Mutating a nanobody against a Flavobacteriaceae acetyltransferase

The target is an acetyltransferase from Flavobacteriaceae, and the sequence used here may be just one domain of it. The site is a mostly helical surface with both hydrophobic and polar side chains.

Target sequence: MNATISYKEHYMNLANELVKTYPEFNFENHCYLRIALDNAVGTKWDTKIARPAYKNLTIVQRALVIDYLAHYLSDRDMLLSHNAISLAYRGKLV

Starting nanobody (VHH): QVQLVETGGGLVQPGGSLRLSCTASGFTFSMNVMTWYRQAPGKQRELVAVITSRGRYTNYTDSVRGRFTISRDNTKNMVYLQMNSLKPEDTAVYYCNVIFSDSWGQGTQVTVSS

Predicted structure:
């Protein structure tokens, strides 16, 4: 049933669904992308990957971002744990 | 500990097909992204294919795109590589792995000989 959609469309669709899934966080889609990207890259992603991220990730990193975003939809604890890791990479207290 | 067992390699003529299998244990298979790599003699191990934990997204290195298909069966803890239209440059030892793991199986030899 699923038509071929671009990597950017998969990426953005998942992030937008997360905004709807967790209204209590008051996050925008780019917050969820940051969380997934930092965890897929293993640091503040934009120190290693040129903008825009979706064009410049490695093959494995692209798969990881999709996998993390999809898991966040049903695993609130993973999302919060990954957010804490992302904020730590960026020198922020959680 | 991560254990990976690759099977299905063999000798095949150019244009032929093979299906590789990988049995995985020692980690929660259904929660993890899986890969296939290959290593030809005298070369570094290179990524071939990747599949997300639920199997909904796959990707390939350019040299195999359109010829190889990665898939998985989470009920059996198995990952597969269907290799079609094989070429002599596909000759290598093929390895599966779970992402971030430094543990490797013995691999399975694929030889494409004219």
């Amino acid at each position: 049933m699923n038509a071929t959609i671009s990597y950017k469309e998969h990426y953005m669709n998942l992030a937008n669904e997360l905004v709807k899934t967790y209204p209590e966080f008051n996050f925008e889609n780019h917050c969820y992308l940051r969380i997934a990207l930092d965890n897929a890259v293993g640091t503040k992603w934009d120190t290693k990957i040129a903008r825009p991220a979706y064009k410049n990730l490695t093959i494995v990193q692209r798969a990881l971002v999709i996998d993390y975003l999809a898991h966040y939809l049903s695993d609130r604890d993973m999302l919060l744990s990954h957010n804490a890791i992302s904020l730590a990479y960026r020198g922020k207290l959680v | 500990q991560v254990q990976l067992v690759e099977t299905g390699g063999g000798l095949v003529q150019p244009g032929g097909s093979l299906r590789l299998s990988c049995t995985a244990s020692g980690f929660t298979f259904s929660m993890n992204v899986m890969t296939w790599y290959r290593q030809a003699p005298g070369k570094q191990r290179e990524l071939v294919a990747v599949i997300t934990s639920r199997g909904r997204y796959t990707n390939y290195t350019d040299s195999v795109r359109g010829r190889f298909t990665i898939s998985r069966d989470n009920t059996k803890n198995m990952v597969y590589l269907q290799m079609n239209s094989l070429k002599p440059e596909d000759t290598a030892v093929y390895y599966c792995n779970v992402i971030f793991s430094d543990s490797w199986g013995q691999g399975t030899q694929v030889t494409v000989s004219s």

All structures here are computed, and every change in binding is a prediction, not a measurement. Residues are numbered sequentially along each chain, with no antibody numbering scheme, and mutations are always in the nanobody. Each candidate is made from the best design so far and compared with it.

1. N59V is predicted to impair binding severely. In the starting design, this CDR2 asparagine rests against target I59, but with valine the nanobody can no longer be placed on the target with confidence. A hydrophobic neighbor therefore does not guarantee that a hydrophobic replacement will fit. The polar amide or the shape of asparagine may matter, though its contact with target I59 does not explain so large a loss. N59 stays.

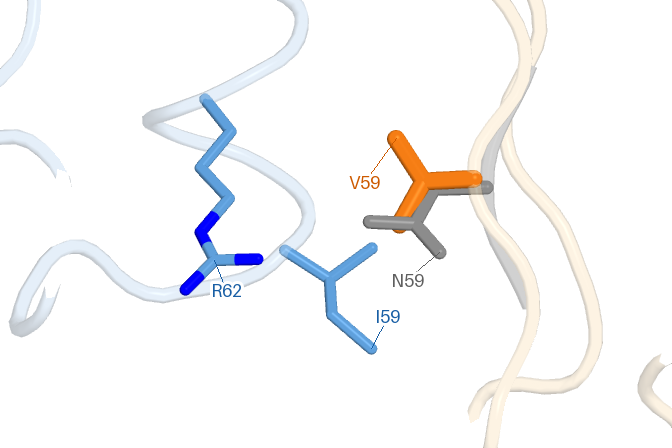
N59V near target I59 and R62, with the old side chain in gray, the new one in orange and target residues in blue. Only one of the repeated predictions is pictured each time, with dashes for its possible hydrogen bonds; the text goes by what most predictions agree on, which may be fewer bonds.

2. S53T/Y57R ranks far worse than the starting design and is dropped. Both original CDR2 residues are well connected: S53 hydrogen bonds to target D67 and H71, with a backbone hydrogen bond to D67 as well, and Y57 lies against target Y7, A63 and I66. The mutant gives no reliable model of the complex. Threonine's extra methyl could crowd the hydrogen bonds, and a flexible, charged arginine could be a poor substitute for an aromatic ring, but the two effects cannot be separated.

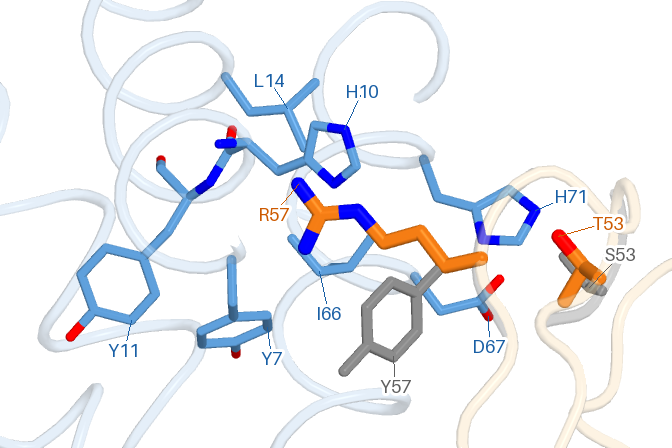
S53T/Y57R laid onto the earlier design's pose, with target Y7, H10, Y11, L14, I66, D67 and H71.

3. N59W scores far below the starting design. Where asparagine sits against target I59, tryptophan leaves the whole binding arrangement uncertain, as valine does. Since a small hydrophobic residue and a large one both fare badly, bulk alone is an unlikely explanation, and the position may need something particular to asparagine. The starting design remains the best so far.

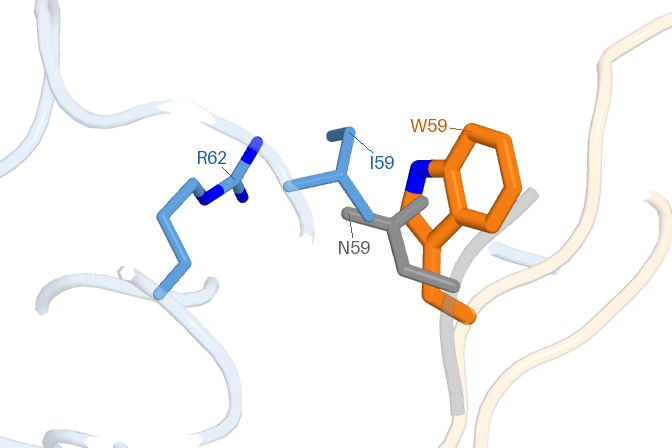
N59W beside target I59 and R62.

4. M31R/R54L is predicted to improve binding. In CDR1, M31 leans on target H71, whereas R31 forms a salt bridge with D75 in a target loop. In CDR2, R54 hydrogen bonds to target S74, while L54 gives up that bond and only grazes target D67. A long, positive side chain reaching a carboxylate is the most plausible source of the gain, although neither mutation is tested alone. Both are carried forward.

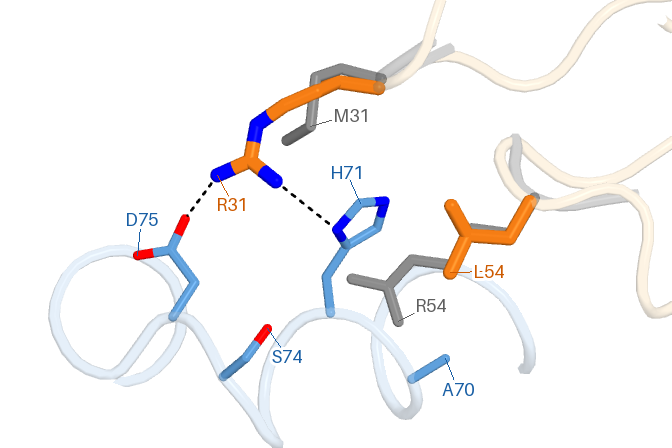
M31R/R54L with target A70, H71, S74 and D75.

5. F100G ranks better than candidate 4. This CDR3 phenylalanine touches target L64 in the starting design, but by now it has no consistent contact with the target, and glycine makes none either. Elsewhere, nanobody Y57 loses its contact with target I66, so the contacts do not account for the gain. Removing a bulky ring that contributes little might let CDR3 settle more comfortably. G100 is kept.

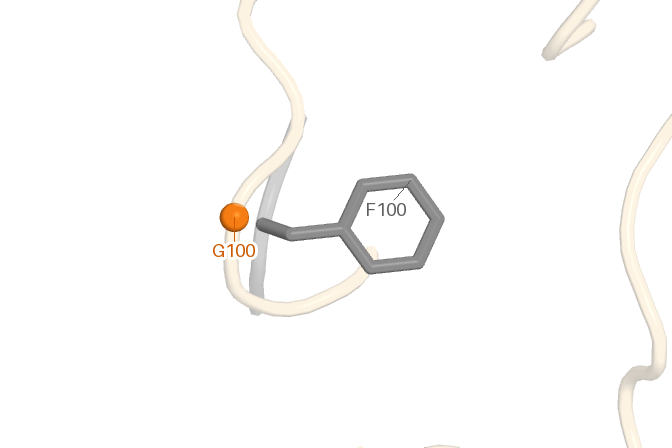
F100G, with no target residue near enough to be drawn.

6. I99V/D102S is predicted to boost binding further. In CDR3, valine covers the same target residues as isoleucine, V60 and L64, so the smaller side chain appears sufficient for this hydrophobic patch. Nanobody position 102 has no lasting contact as either aspartate or serine, while nanobody Y57 regains target I66. A subtle shift in fit could be responsible, as could removing a negative charge from a binder that faces target D67 and D75. Both mutations are kept, making candidate 6 the best design so far.

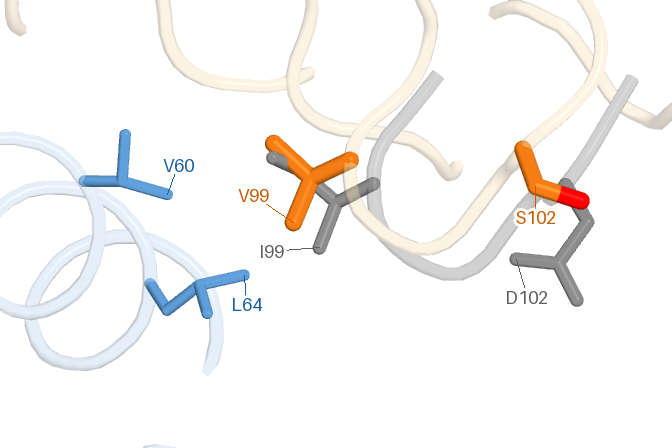
I99V/D102S with target V60 and L64.

7. S53L/N59D is predicted to be strongly deleterious and is discarded. Beforehand, nanobody S53 hydrogen bonds to target D67 and H71, and nanobody N59 meets target I59. Afterward, the complex is too uncertain to read contacts from. Leucine has no hydroxyl and needs more room than serine, while aspartate keeps roughly the shape of asparagine but would put a charge beside a hydrophobic residue. Either change, or both, could cause the loss.

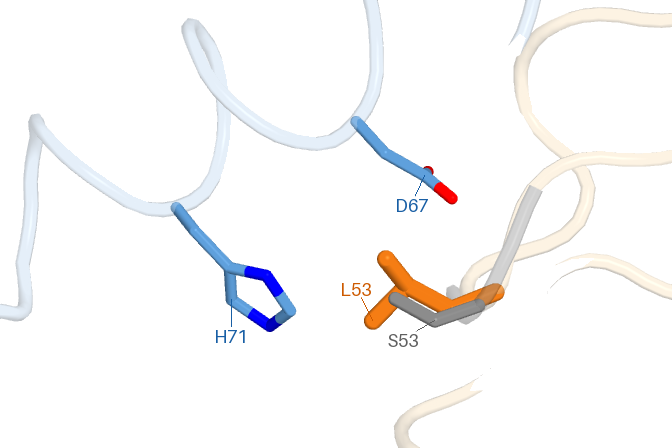
S53L next to target D67 and H71.

8. R31E/V33T scores far below candidate 6. In that design, nanobody R31 lies along target H71 as well as pairing with target D75. Glutamate loses the salt bridge and just brushes the histidine. Also in CDR1, V33 sits against target L64 and D67, and threonine exchanges that packing for a hydrogen bond to D67. Charge reversal near an acidic residue and the loss of hydrophobic contact probably both hurt, and the new hydrogen bond does not rescue the pair. Neither mutation is kept.

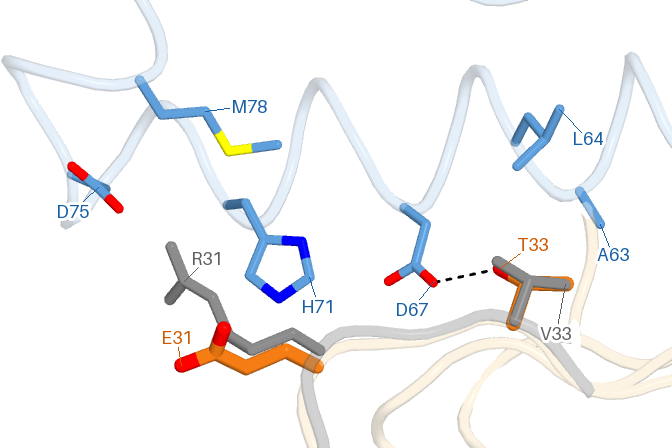
R31E/V33T with target A63, L64, D67, H71, D75 and M78.

9. On its own, V33L is predicted to diminish binding. Leucine keeps valine's contacts with target L64 and D67 and adds target A63, while nanobody V50 picks up target I59. The added contacts do not translate into a better design. One reading is that valine already fills the space against the helix, so a longer side chain strains the fit. V33 stays.

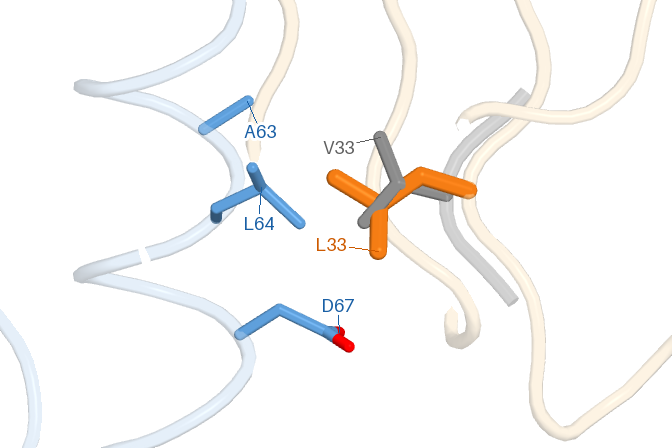
V33L against target A63, L64 and D67.

10. S30D/V50T ranks worse than the best design so far and is set aside. In CDR1, S30 has no regular partner on the target, and aspartate makes only a glancing contact with target H71. In CDR2, V50 rests on target A63, and threonine touches both A63 and target I59. Threonine is about the size of valine, so the cost may come from placing a hydroxyl in nonpolar surroundings. The added negative charge near the acidic part of the site is another possible cause.

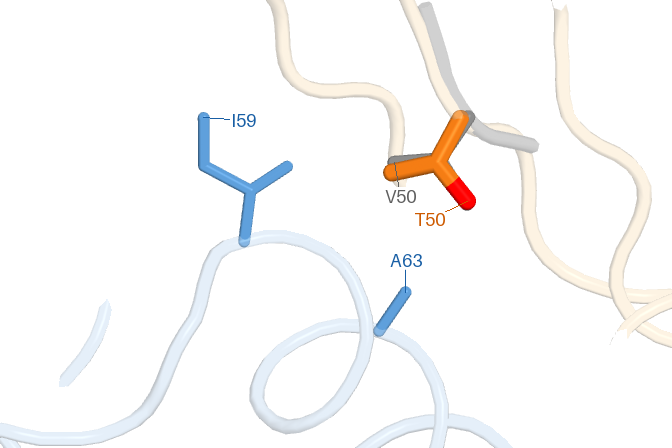
V50T beside target I59 and A63.

11. With T52L/Y57M, binding is predicted to diminish sharply. Nanobody T52 fits against target A63, I66 and D67, and nanobody Y57 covers the overlapping patch of target Y7, A63 and I66. Replacing both leaves no trustworthy placement of the binder. Leucine may be too large so close to the helix, and methionine lacks the broad, rigid face of tyrosine, but the pair does not show which matters more. T52 and Y57 are retained.

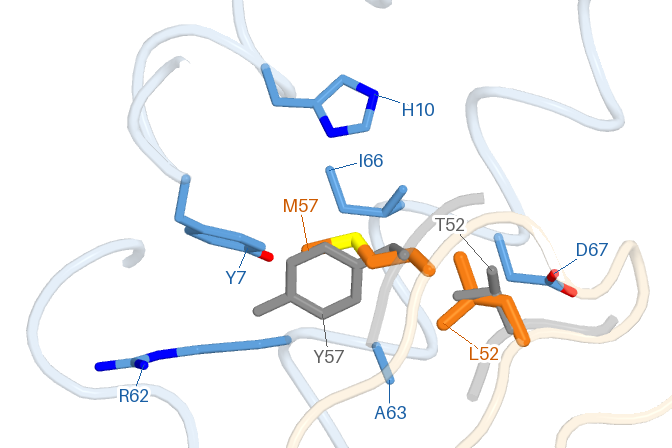
T52L/Y57M with target Y7, H10, R62, A63, I66 and D67.

12. R31D is predicted to impair binding. Arginine's salt bridge to target D75 and its contact with target H71 both disappear, leaving the short aspartate in marginal contact with target D67. This single mutation shows that position 31 matters in its own right. Together with candidates 4 and 8, it suggests that the acidic end of the site favors a long, positive side chain, and R31 stays.

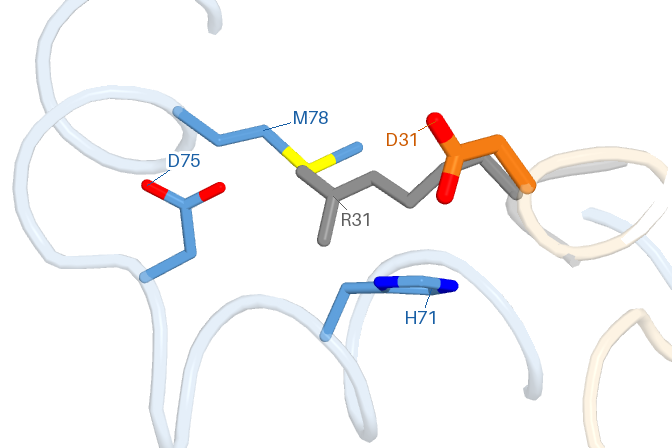
R31D near target H71, D75 and M78.

13. S53G scores below candidate 6 and is not kept. Glycine preserves the backbone hydrogen bond to target D67 but loses serine's side-chain bonds to target D67 and H71. Nanobody R31 also loses its contact with that histidine. Because glycine adds no bulk, crowding is an unlikely cause, which points to the serine hydroxyl as useful in itself. Extra flexibility in the loop could contribute too.

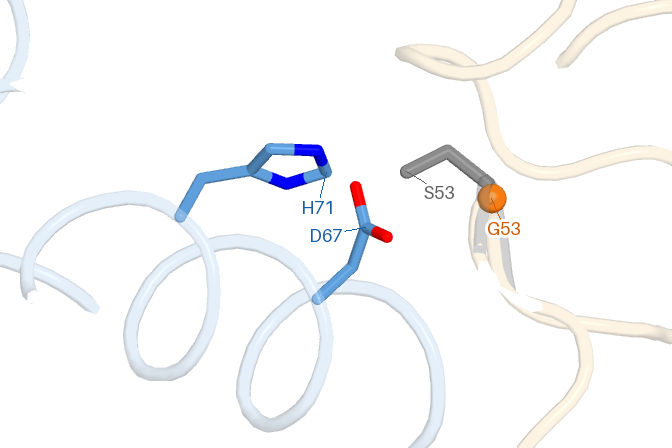
S53G with target D67 and H71.

14. L54K/G100Y ranks far worse than the best design so far. Nanobody position 54 only skims target D67 and H71, whether it is leucine or lysine. Unlike G100, nanobody Y100 engages the target, lying against L64 and hydrogen bonding to the backbone of A40. These contacts look favorable and do not explain the drop. A penalty for an aromatic ring at position 100 would agree with candidate 5, but the lysine cannot be ruled out. Both mutations are dropped.

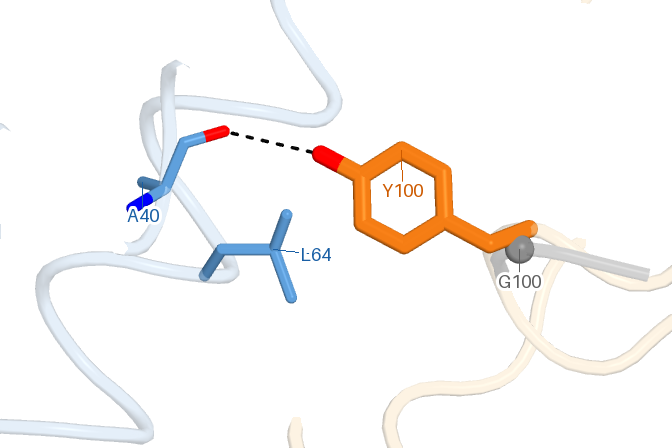
G100Y with target A40 and L64.

15. N32H/R56I is predicted to be roughly neutral. Position 32 in CDR1 makes no persistent contact before or after. In CDR2, R56 is similarly unengaged, whereas I56 reaches target H10 and I66. Nanobody L54 also settles against target H71, and nanobody Y57 adds target R62. The wider contact brings no clear predicted benefit, either because it is worth little or because the two mutations offset each other. Candidate 6 remains the best design so far.

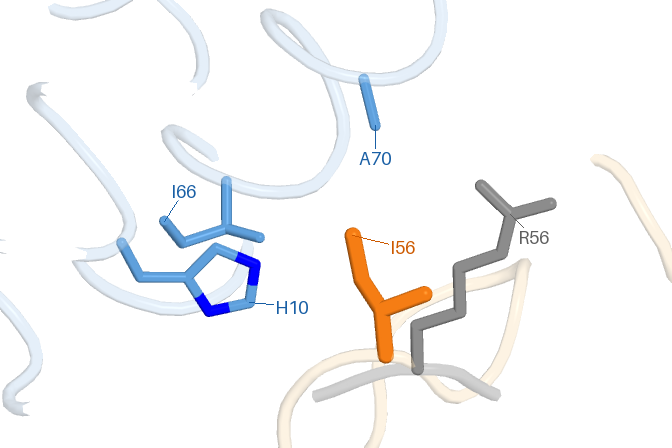
R56I near target H10, I66 and A70.

16. S30A/Y57F is predicted to be deleterious and is not adopted. Neither serine nor alanine at nanobody position 30 holds a contact with the target. At nanobody position 57, phenylalanine keeps tyrosine's contacts with target Y7 and A63 but loses target I66. The tyrosine hydroxyl may help position the ring, although no hydrogen bond from it to the target is seen, and an indirect effect of S30A remains possible.

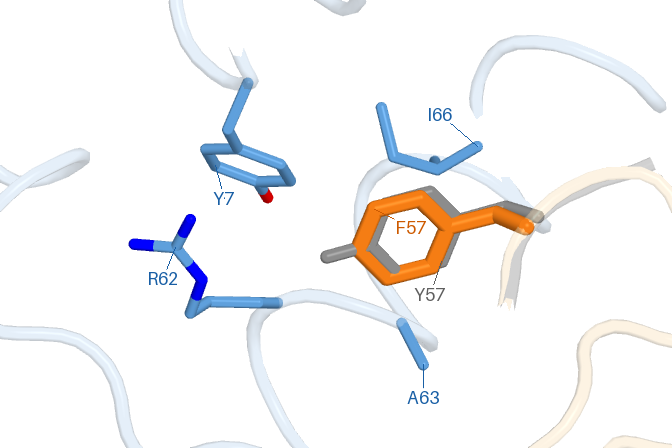
Y57F with target Y7, R62, A63 and I66.

The best design overall is candidate 6, which carries M31R/R54L/I99V/F100G/D102S and ranks far better than the starting nanobody. Its interface is predicted with confidence.

Final sequence: QVQLVETGGGLVQPGGSLRLSCTASGFTFSRNVMTWYRQAPGKQRELVAVITSLGRYTNYTDSVRGRFTISRDNTKNMVYLQMNSLKPEDTAVYYCNVVGSSSWGQGTQVTVSS

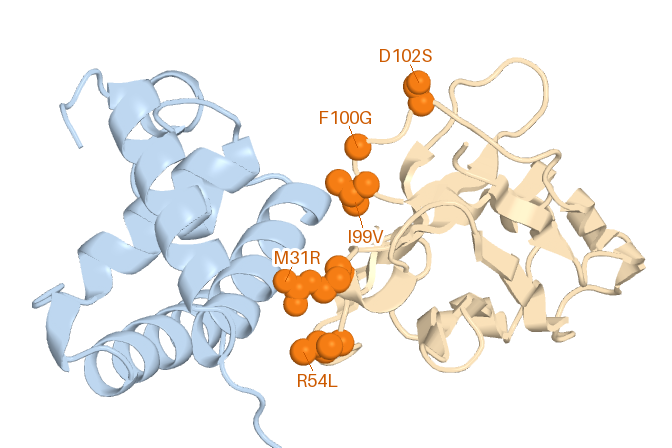
The whole final complex, with the target in pale blue, the nanobody in pale orange and the side chains that differ from the start as orange spheres.

At the polar end of this site, the predictions favor arginine at nanobody position 31, pairing with target D75 and lying against target H71, and serine at nanobody position 53, hydrogen bonding to target D67 and H71. Single mutations support both choices.

Along the more hydrophobic stretch, they favor mostly compact side chains. Nanobody V33 meets target L64 and D67, nanobody V50 and T52 sit around target A63, and nanobody V99 covers target V60 and L64. Tyrosine is the preferred residue among those tried at nanobody position 57, against target Y7, A63 and I66, although it is only ever changed alongside another residue. Asparagine is favored at nanobody position 59, beside target I59, where every candidate with a replacement ranks far worse. Framework L47 also contacts target I59 and V60, but is never varied.

The predictions argue against an acidic residue at nanobody position 31, a longer side chain at 33, losing the hydroxyl at 53 and hydrophobic replacements at 59. Glycine is favored over phenylalanine at 100, and paired mutations suggest caution with tyrosine there, with added polarity at 33 or 50, and with added bulk at 52 or 53. Extra contacts alone are a poor guide on this target, where predicted binding seems to depend more on matching size and charge at each position.